Mutations in a nanobody designed against a Paraburkholderia response regulator receiver protein

The target was a response regulator receiver protein (modular protein) from Paraburkholderia, possibly a single domain of it, with the sequence: MFVILLVDDDTKFLLALRTVLEGEGYRVLSAPDGKIAVATAMQQRPDLIVTDWIMPRVDGVAFCRWLKSRPATDSIPVVMLSAALLPLPAEPPWNVFLRKPVSTERLLEVVASCLDERVRLFGPFTPARNESPVTAASVPQRTLPNEQRD

The starting binder was this nanobody, numbered sequentially along the chain: DVQLVESGGGLVQAGGSLRLSCAASGFTISDAITYWGRQAPGKGREWVSGIRSLSGRTAYASSVKGRFTISRDNAKNTLYLQMNNLKPEDTALYYCVKRGYERIGEGEYILNFFYWGQGTQVTVSS

Predicted structure:
């Protein structure tokens, strides 16, 4: 059973999203801001985090940077889910950015994709072992240096 | 534009050492997830070693652990692979790789792209 941490200061949104994710068989943890999210992530070591950007005290960007700066949490995939129109960082500390509103179906698809070990496992992202030659061959070819579009 | 230029490959006898370099431009190497991959003749691409952006945590494929060391020099914006005790099975074209974002329509970005350079050839003779 995968554990998902939801981080958002909108209580009604958290309840709705928890209901959706629990209906898919996930265990769900909630935090109302980045400060509580830090404590929860350290203690509970979730398999995936869905976080809002704009939150009191510790915002979503600061929270993600904290996660990625520590060996214990640096491999946890992060979905940034935000209505904000702020410029994206040059090197975002999250795996996926989704602008609100997003359909339930699309969010579940993204969550499932991030939990897929092949998506997370290019290299030693599985806690139990380093992946060898097999996973390197599965890397998509779309990121060639000359493939930049728009 | 993201650009990765590998160098330092060559012909070496088994048991020897080489140090590969990857000069990065268009991004700050310490802010990105970067790694070394390789492709042996007639085989698919293989992940060799990586270093995480913020934590700096390193990892190695089991076939190279204890023999290879990944590092980076942030002032030179350069990723390195020190290869010791080389074996004929290490013969491959070595690539330096950066993770990147794919834009999926308006308002969706996924860390799904990989940028890599042209590679540098390492050939280990017995």
């Amino acid at each position: 059973m995968f554990v998902i941490l939801l981080v958002d200061d909108d209580t009604k949104f958290l309840l709705a999203l928890r209901t959706v994710l629990e209906g898919e068989g996930y265990r769900v943890l909630s935090a109302p801001d980045g400060k509580i999210a830090v404590a929860t992530a350290m203690q509970q070591r979730p398999d995936l985090i869905v976080t809002d950007w704009i939150m009191p005290r510790v915002d979503g960007v600061a929270f993600c940077r904290w996660l990625k700066s520590r060996p214990a949490t640096d491999s946890i995939p992060v979905v940034m889910l935000s209505a904000a129109l702020l410029p994206l960082p040059a090197e975002p500390p999250w795996n996926v950015f989704l602008r609100k509103p997003v359909s339930t179906e699309r969010l579940l698809e993204v969550v499932a994709s991030c939990l897929d070990e092949r998506v997370r496992l290019f290299g030693p992202f599985t806690p139990a072992r380093n992946e060898s030659p097999v996973t390197a061959a599965s890397v998509p070819q779309r990121t060639l240096p000359n493939e930049q579009r728009d | 534009d993201v650009q990765l230029v590998e160098s330092g490959g060559g012909l070496v006898q088994a048991g020897g050492s080489l140090r590969l370099s990857c000069a990065a431009s268009g991004f700050t190497i310490s802010d990105a997830i970067t790694y070394w991959g390789r492709q042996a003749p007639g085989k698919g691409r293989e992940w060799v070693s990586g270093i995480r952006s913020l934590s700096g945590r390193t990892a190695y494929a089991s076939s190279v652990k204890g023999r290879f060391t990944i590092s980076r020099d942030n002032a030179k914006n350069t990723l390195y692979l020190q290869m010791n005790n080389l074996k004929p099975e290490d013969t491959a074209l070595y690539y330096c790789v950066k993770r990147g974002y794919e834009r999926i329509g308006e308002g969706e970005y996924i860390l799904n792209f990989f940028y890599w350079g042209q590679g540098t050839q390492v050939t280990v003779s017995s």

All structures and changes in binding described here were computed, and none was measured.

Trial 1 introduced I110Y and N112Q into CDR3 of the binder, a pair predicted to be very harmful. I110 had rested against target V96, while N112 only grazed target R142. The variant could not be placed reliably on the target, and it was unclear whether the bulkier ring or the longer amide was responsible.

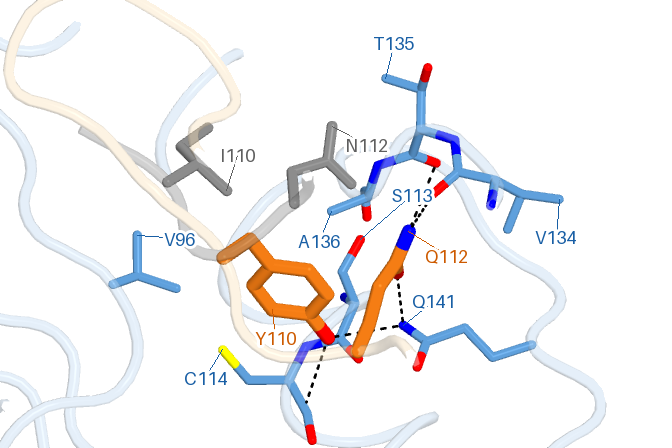
The I110Y and N112Q mutations near target V96 and Q141, with old side chains in gray, new ones in orange and target residues in blue. In every panel, a dashed line is a polar contact in that particular model; a bond that most other predictions lack is treated as absent in the text.

Trial 2 combined E108W and L111G in CDR3 and was predicted to bind much worse than the starting design. E108 had formed a salt bridge with target R106 and lain against target L98. L111 had contacted target N95 and shared a backbone hydrogen bond with it. Tryptophan cannot supply the charge, and glycine removes a side chain while loosening the backbone, so either could explain why no credible complex emerged.

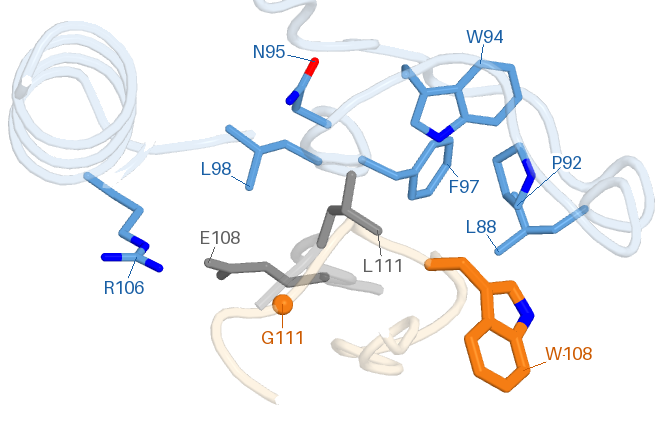
E108W and L111G laid onto the earlier design's pose, with target N95, L98 and R106.

In trial 3, S55A in CDR2 and E108N in CDR3 made the binder far less likely to bind, by the model. S55 had hydrogen-bonded to target D74, touched target S69 and made a backbone hydrogen bond with target K68. Alanine lacks the serine hydroxyl, and neutral asparagine cannot form a salt bridge with target R106. Both mutations thus removed polar chemistry from the interface, and the binding position became uncertain.

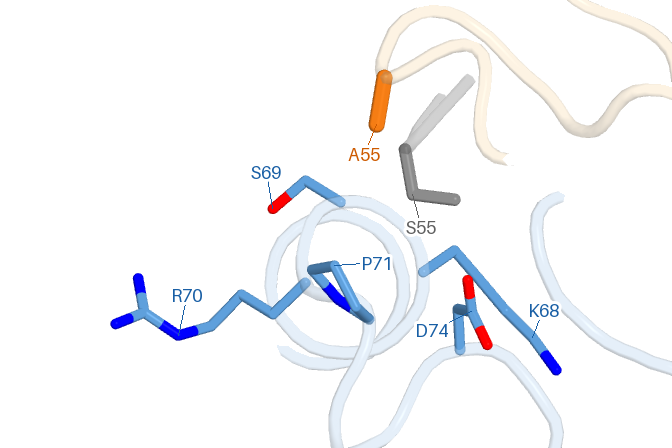
S55A superimposed on the earlier design's pose, beside target K68, S69 and D74.

Trial 4 paired S55W with N112R and was inferior by the score. A large indole replaced the small serine next to target S69 and D74, and a positive charge was added at a position that had brushed target R142. Crowding and charge repulsion were both plausible, but there was no dependable structure in which to examine them.

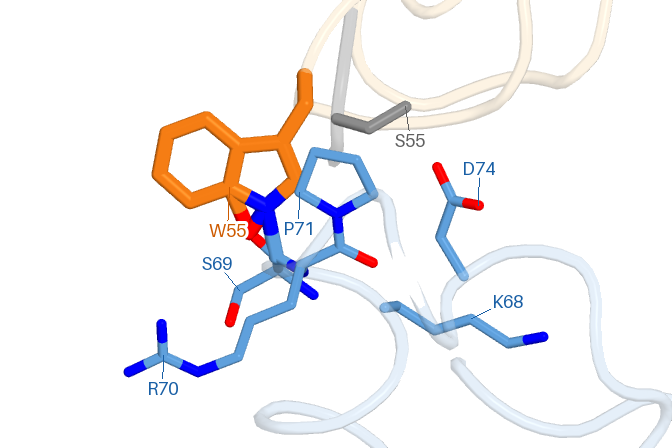
S55W with target K68, S69, P71 and D74.

The mutations of trial 5, Y109D and N112Q, were predicted to weaken binding greatly. Binder Y109 had lain against target L88 and F97, with its backbone hydrogen-bonded to F97. A short, charged aspartate is a poor partner for those nonpolar side chains, and no convincing pose was found. N112Q had also been present in trial 1, however, and could have contributed both times.

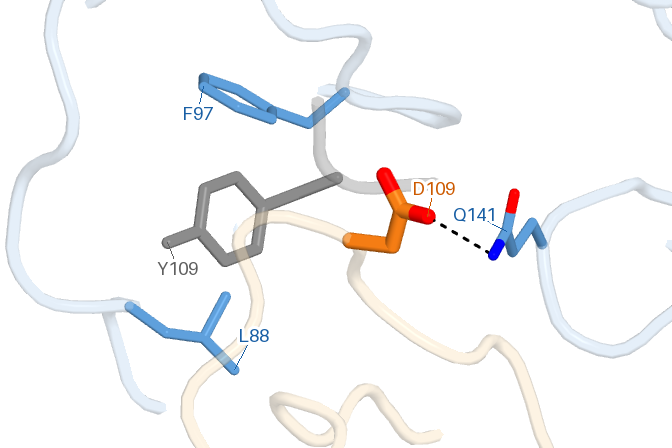
Y109D with target L88, F97 and Q141.

Trial 6 made K98L and Y101V in CDR3, and the result was far inferior by the score. K98 had formed a salt bridge with target E91. Y101 had leaned on target P92 and hydrogen-bonded to the backbone of P92 and W94. Leucine has no charge, and valine has neither the reach nor the ring of tyrosine. The variant lacked a reliable pose, and the two effects could not be separated.

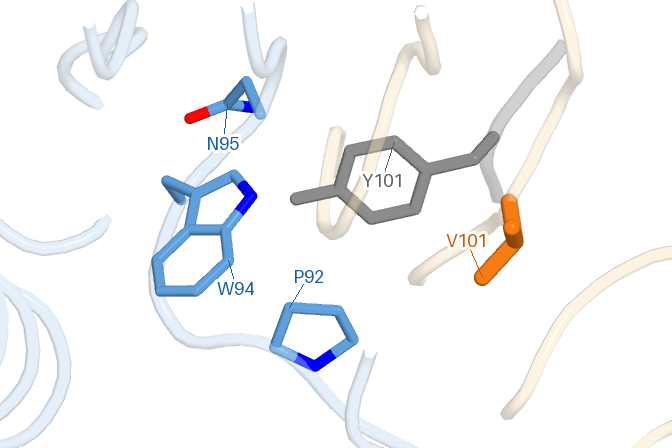
Y101V next to target P92, W94 and N95.

For trial 7, CDR2 received R52K and S55Q, which were predicted to be strongly harmful together. R52 had touched target D74 and S75, forming both a salt bridge and a backbone-directed hydrogen bond with D74. Lysine keeps the charge but lacks the broad guanidinium group, while glutamine is longer than the serine that also bonded to D74. Either may have upset this arrangement, as the complex was no longer modelled with confidence.

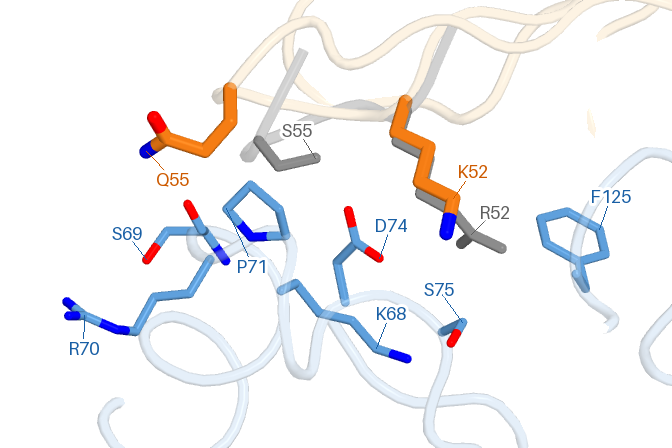
R52K and S55Q laid onto the earlier design's pose, around target K68, D74 and S75.

Trial 8 tested Y109N alone, and by the model this variant was much less likely to bind. It had no well-defined position on the target. Asparagine could in principle retain the backbone hydrogen bond to target F97, but it offers little surface to target L88 and F97. Together with Y109D, this suggested that the site needed the large aromatic side chain, and that an unwelcome charge was not the whole explanation in trial 5.

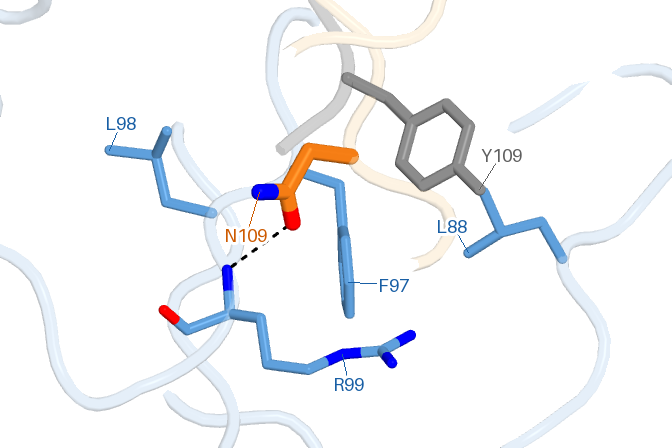
Y109N beside target L88, F97, L98 and R99.

Trial 9 introduced I110H, which was predicted to bind better. Histidine rested against target V96 just as isoleucine had, and the binder shifted somewhat on the target. The contacts did not explain the gain. A compact ring may have fitted better than the tyrosine of trial 1, although that variant also carried N112Q. I110H was kept, and this variant became the best design so far.

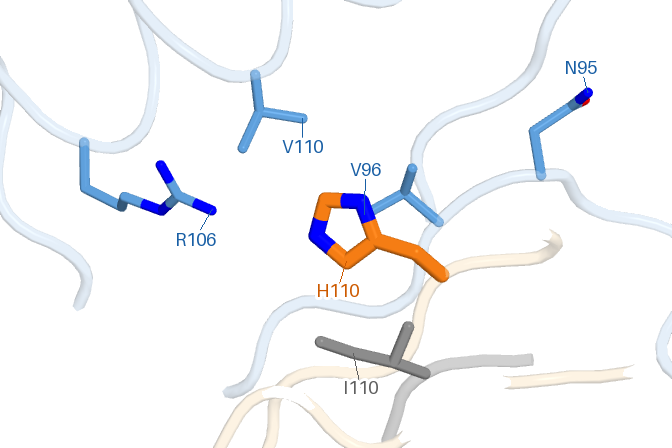
I110H with target N95, V96, R106 and V110.

In trial 10, S55Y and F114T were added, and the variant was predicted to bind far worse than the best design so far. Binder S55 had been nestled among target K68, S69, R70 and D74, and F114 in CDR3 had contacted target T143. Tyrosine carries its hydroxyl much farther out than serine does, and threonine gives up an aromatic surface. With no trustworthy pose, neither mutation could be singled out.

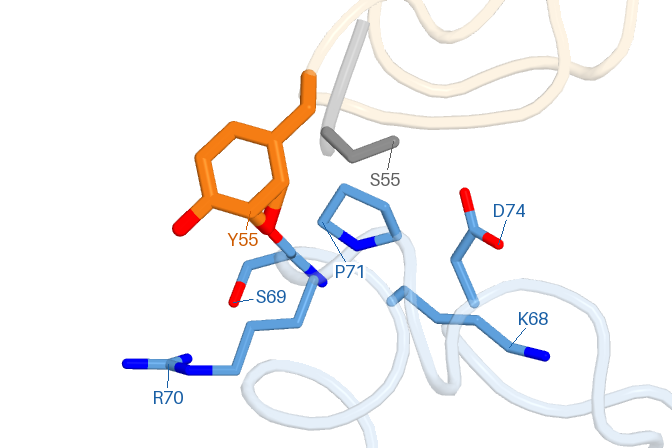
S55Y among target K68, S69, R70 and D74.

Trial 11 combined F27W in CDR1 with F113K in CDR3 and was predicted to be harmless, though no improvement. Binder residue 27 only skimmed target E91 with either ring. F113 had lain against target P140 and R142, whereas the lysine found no lasting partner, and the pose shifted. The phenylalanine contacts therefore seemed dispensable, unless the other changes offset their loss. Neither mutation was retained.

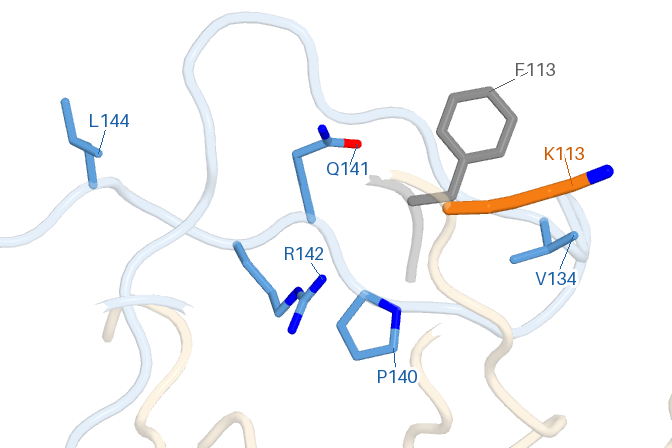
F113K near target P140, Q141 and R142.

With R52L and R57E in CDR2, trial 12 scored as far inferior to the best design so far. R52 had contacted target D74 and S75 and bonded to the D74 backbone, albeit close to the like charge of target K68. R57 had touched target P71 and formed a salt bridge with D74. The variant bound in a different pose, with L52 against target W66 and E57 making no consistent contact. Replacing both positive charges near D74, one with a negative charge, probably removed an anchor for the loop.

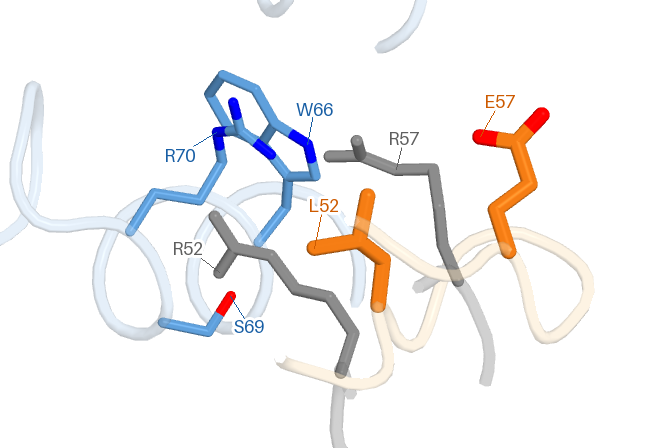
R52L and R57E with target W66, S69 and R70, the old binder laid onto the new pose.

Trial 13 brought Y35D into CDR1 and Y101W into CDR3, and this variant was predicted to bind much better. Binder residue 35 went from having no regular contact to lightly touching target F125. W101 lost the hydrogen bonds that tyrosine had made to the target backbone at P92 and W94, but still lay against both residues and also reached target N95. A broad ring may have mattered more here than a hydroxyl, which would also fit the valine result in trial 6. The pose shifted, however, and neither mutation was tested alone. Both were carried forward with I110H.

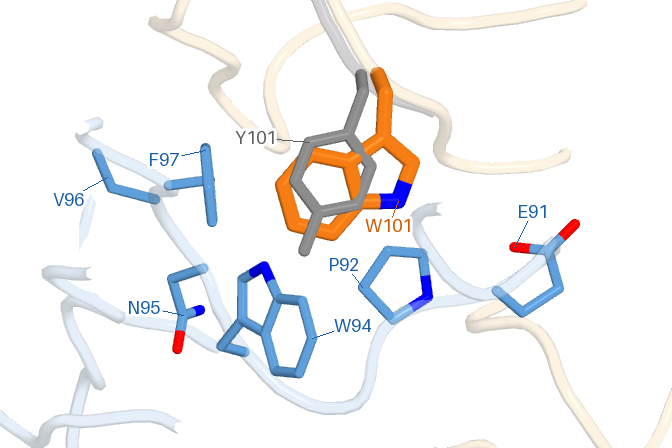
Y101W alongside target P92, W94 and N95.

The single CDR1 mutation of trial 14, A32G, was predicted to be very harmful. Alanine and glycine each made only marginal contact with target E91, so the local contacts did not account for the result. The binder shifted, and its framework residue R45 lost contact with target P127. Glycine may have left CDR1 too flexible.

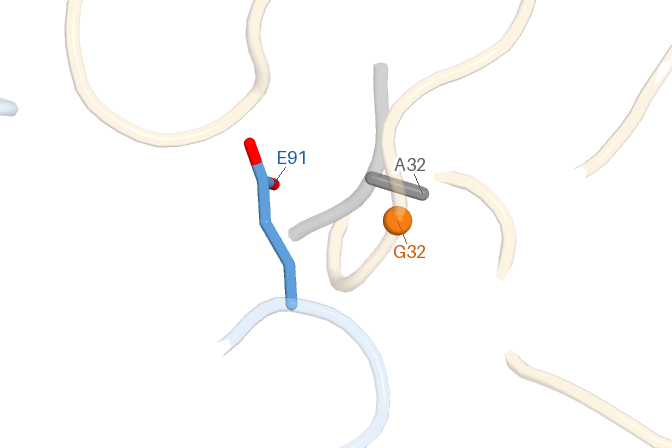
A32G near target E91.

Trial 15 made D31E in CDR1 and S53E in CDR2, giving a variant that was more likely to bind, by the model. E31 kept the contact with target E91 and, being one methylene longer than aspartate, also reached target R65 in a salt bridge. E53 settled against target K68, where serine had had no stable partner. Both glutamates plausibly suited this positively charged helix, though their shares of the gain were unknown. The pose shifted and binder R45 again left target P127, suggesting that this loss alone had not decided trial 14. Both mutations joined the best design so far.

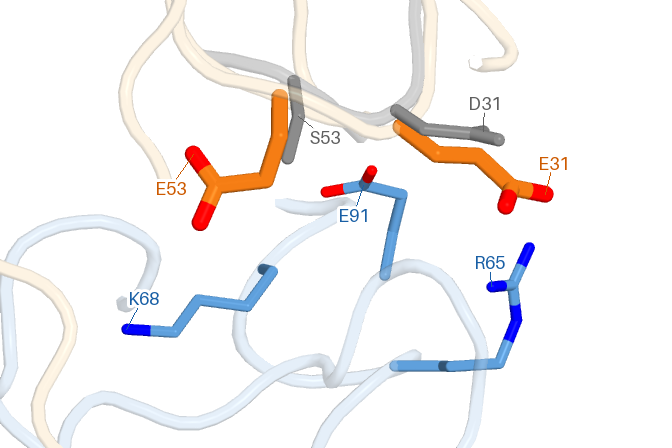
D31E and S53E with target R65, K68 and E91.

In trial 16, R52I and L54G in CDR2 left the binder far less likely to bind, by the model. R52 had formed a salt bridge with target D74, and L54 had lain against target R65 and K68. Isoleucine cannot pair with an acid, and glycine cannot cover the aliphatic stems of those basic side chains. Either loss may explain why the variant could not be positioned with confidence.

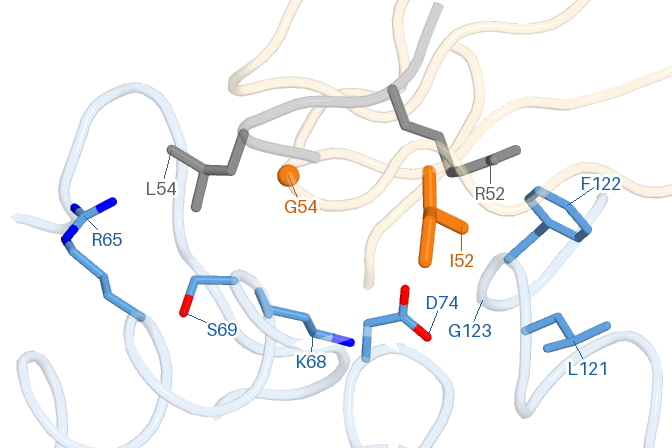
R52I and L54G with target R65, K68, S69 and D74.

Trial 17 tested S55L by itself and was predicted to bind worse. Leucine contacted target S69, R70 and P71, but the hydrogen bonds that serine had made to target D74 and the K68 backbone were gone. As the pose shifted, binder E53 gained a salt bridge with target K68, while binder R52 lost its bridge to D74. The added contacts evidently did not compensate. This isolated mutation supported a need for a small hydroxyl-bearing residue, in keeping with the alanine, tryptophan, glutamine and tyrosine variants. It was not kept.

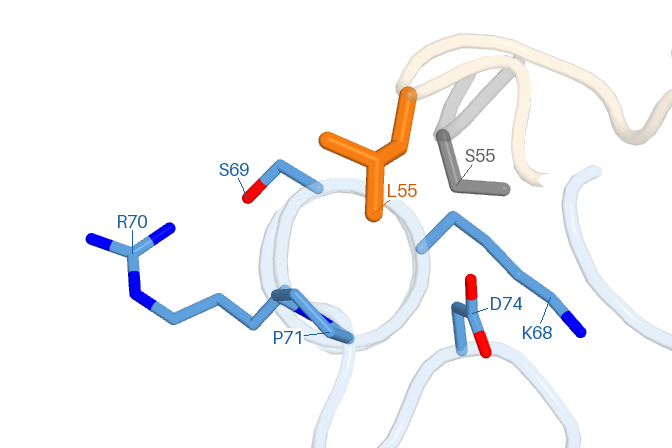
S55L beside target K68, S69, R70, P71 and D74.

The best design overall came from trial 15 and carried D31E, Y35D, S53E, Y101W and I110H. It was predicted to bind far better than the starting nanobody, with a confidently modelled interface. Its sequence was: DVQLVESGGGLVQAGGSLRLSCAASGFTISEAITDWGRQAPGKGREWVSGIRELSGRTAYASSVKGRFTISRDNAKNTLYLQMNNLKPEDTALYYCVKRGWERIGEGEYHLNFFYWGQGTQVTVSS

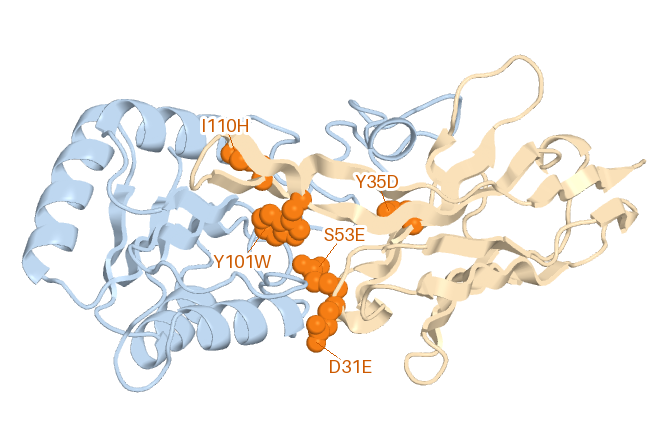
The final complex, with the target in pale blue, the binder in pale orange and side chains that differ from the start as orange spheres.

The predictions favored a binder whose CDR3 ran along the target strand, with G107, Y109 and L111 making backbone hydrogen bonds to target R99, F97 and N95. That loop did best with an aromatic residue at 109 against target L88 and F97, histidine at 110 against target V96, and a broad ring at 101 over target P92, W94 and N95. Binder K98, E102 and E108 supplied opposite charges for target E91, R142 and R106. At the neighboring patch, the favored design met target D74 with R52, R57 and the small hydroxyl of S55, and met target R65 and K68 with E31, E53 and L54.

The clearest mutations to avoid, each predicted to be harmful alone, were a small polar residue at binder position 109, leucine at 55 and glycine at 32. On the weaker evidence of paired mutations, the predictions also disfavored other replacements of S55, glycine at 54 or 111, valine at 101, and loss of R52, R57, K98 or E108.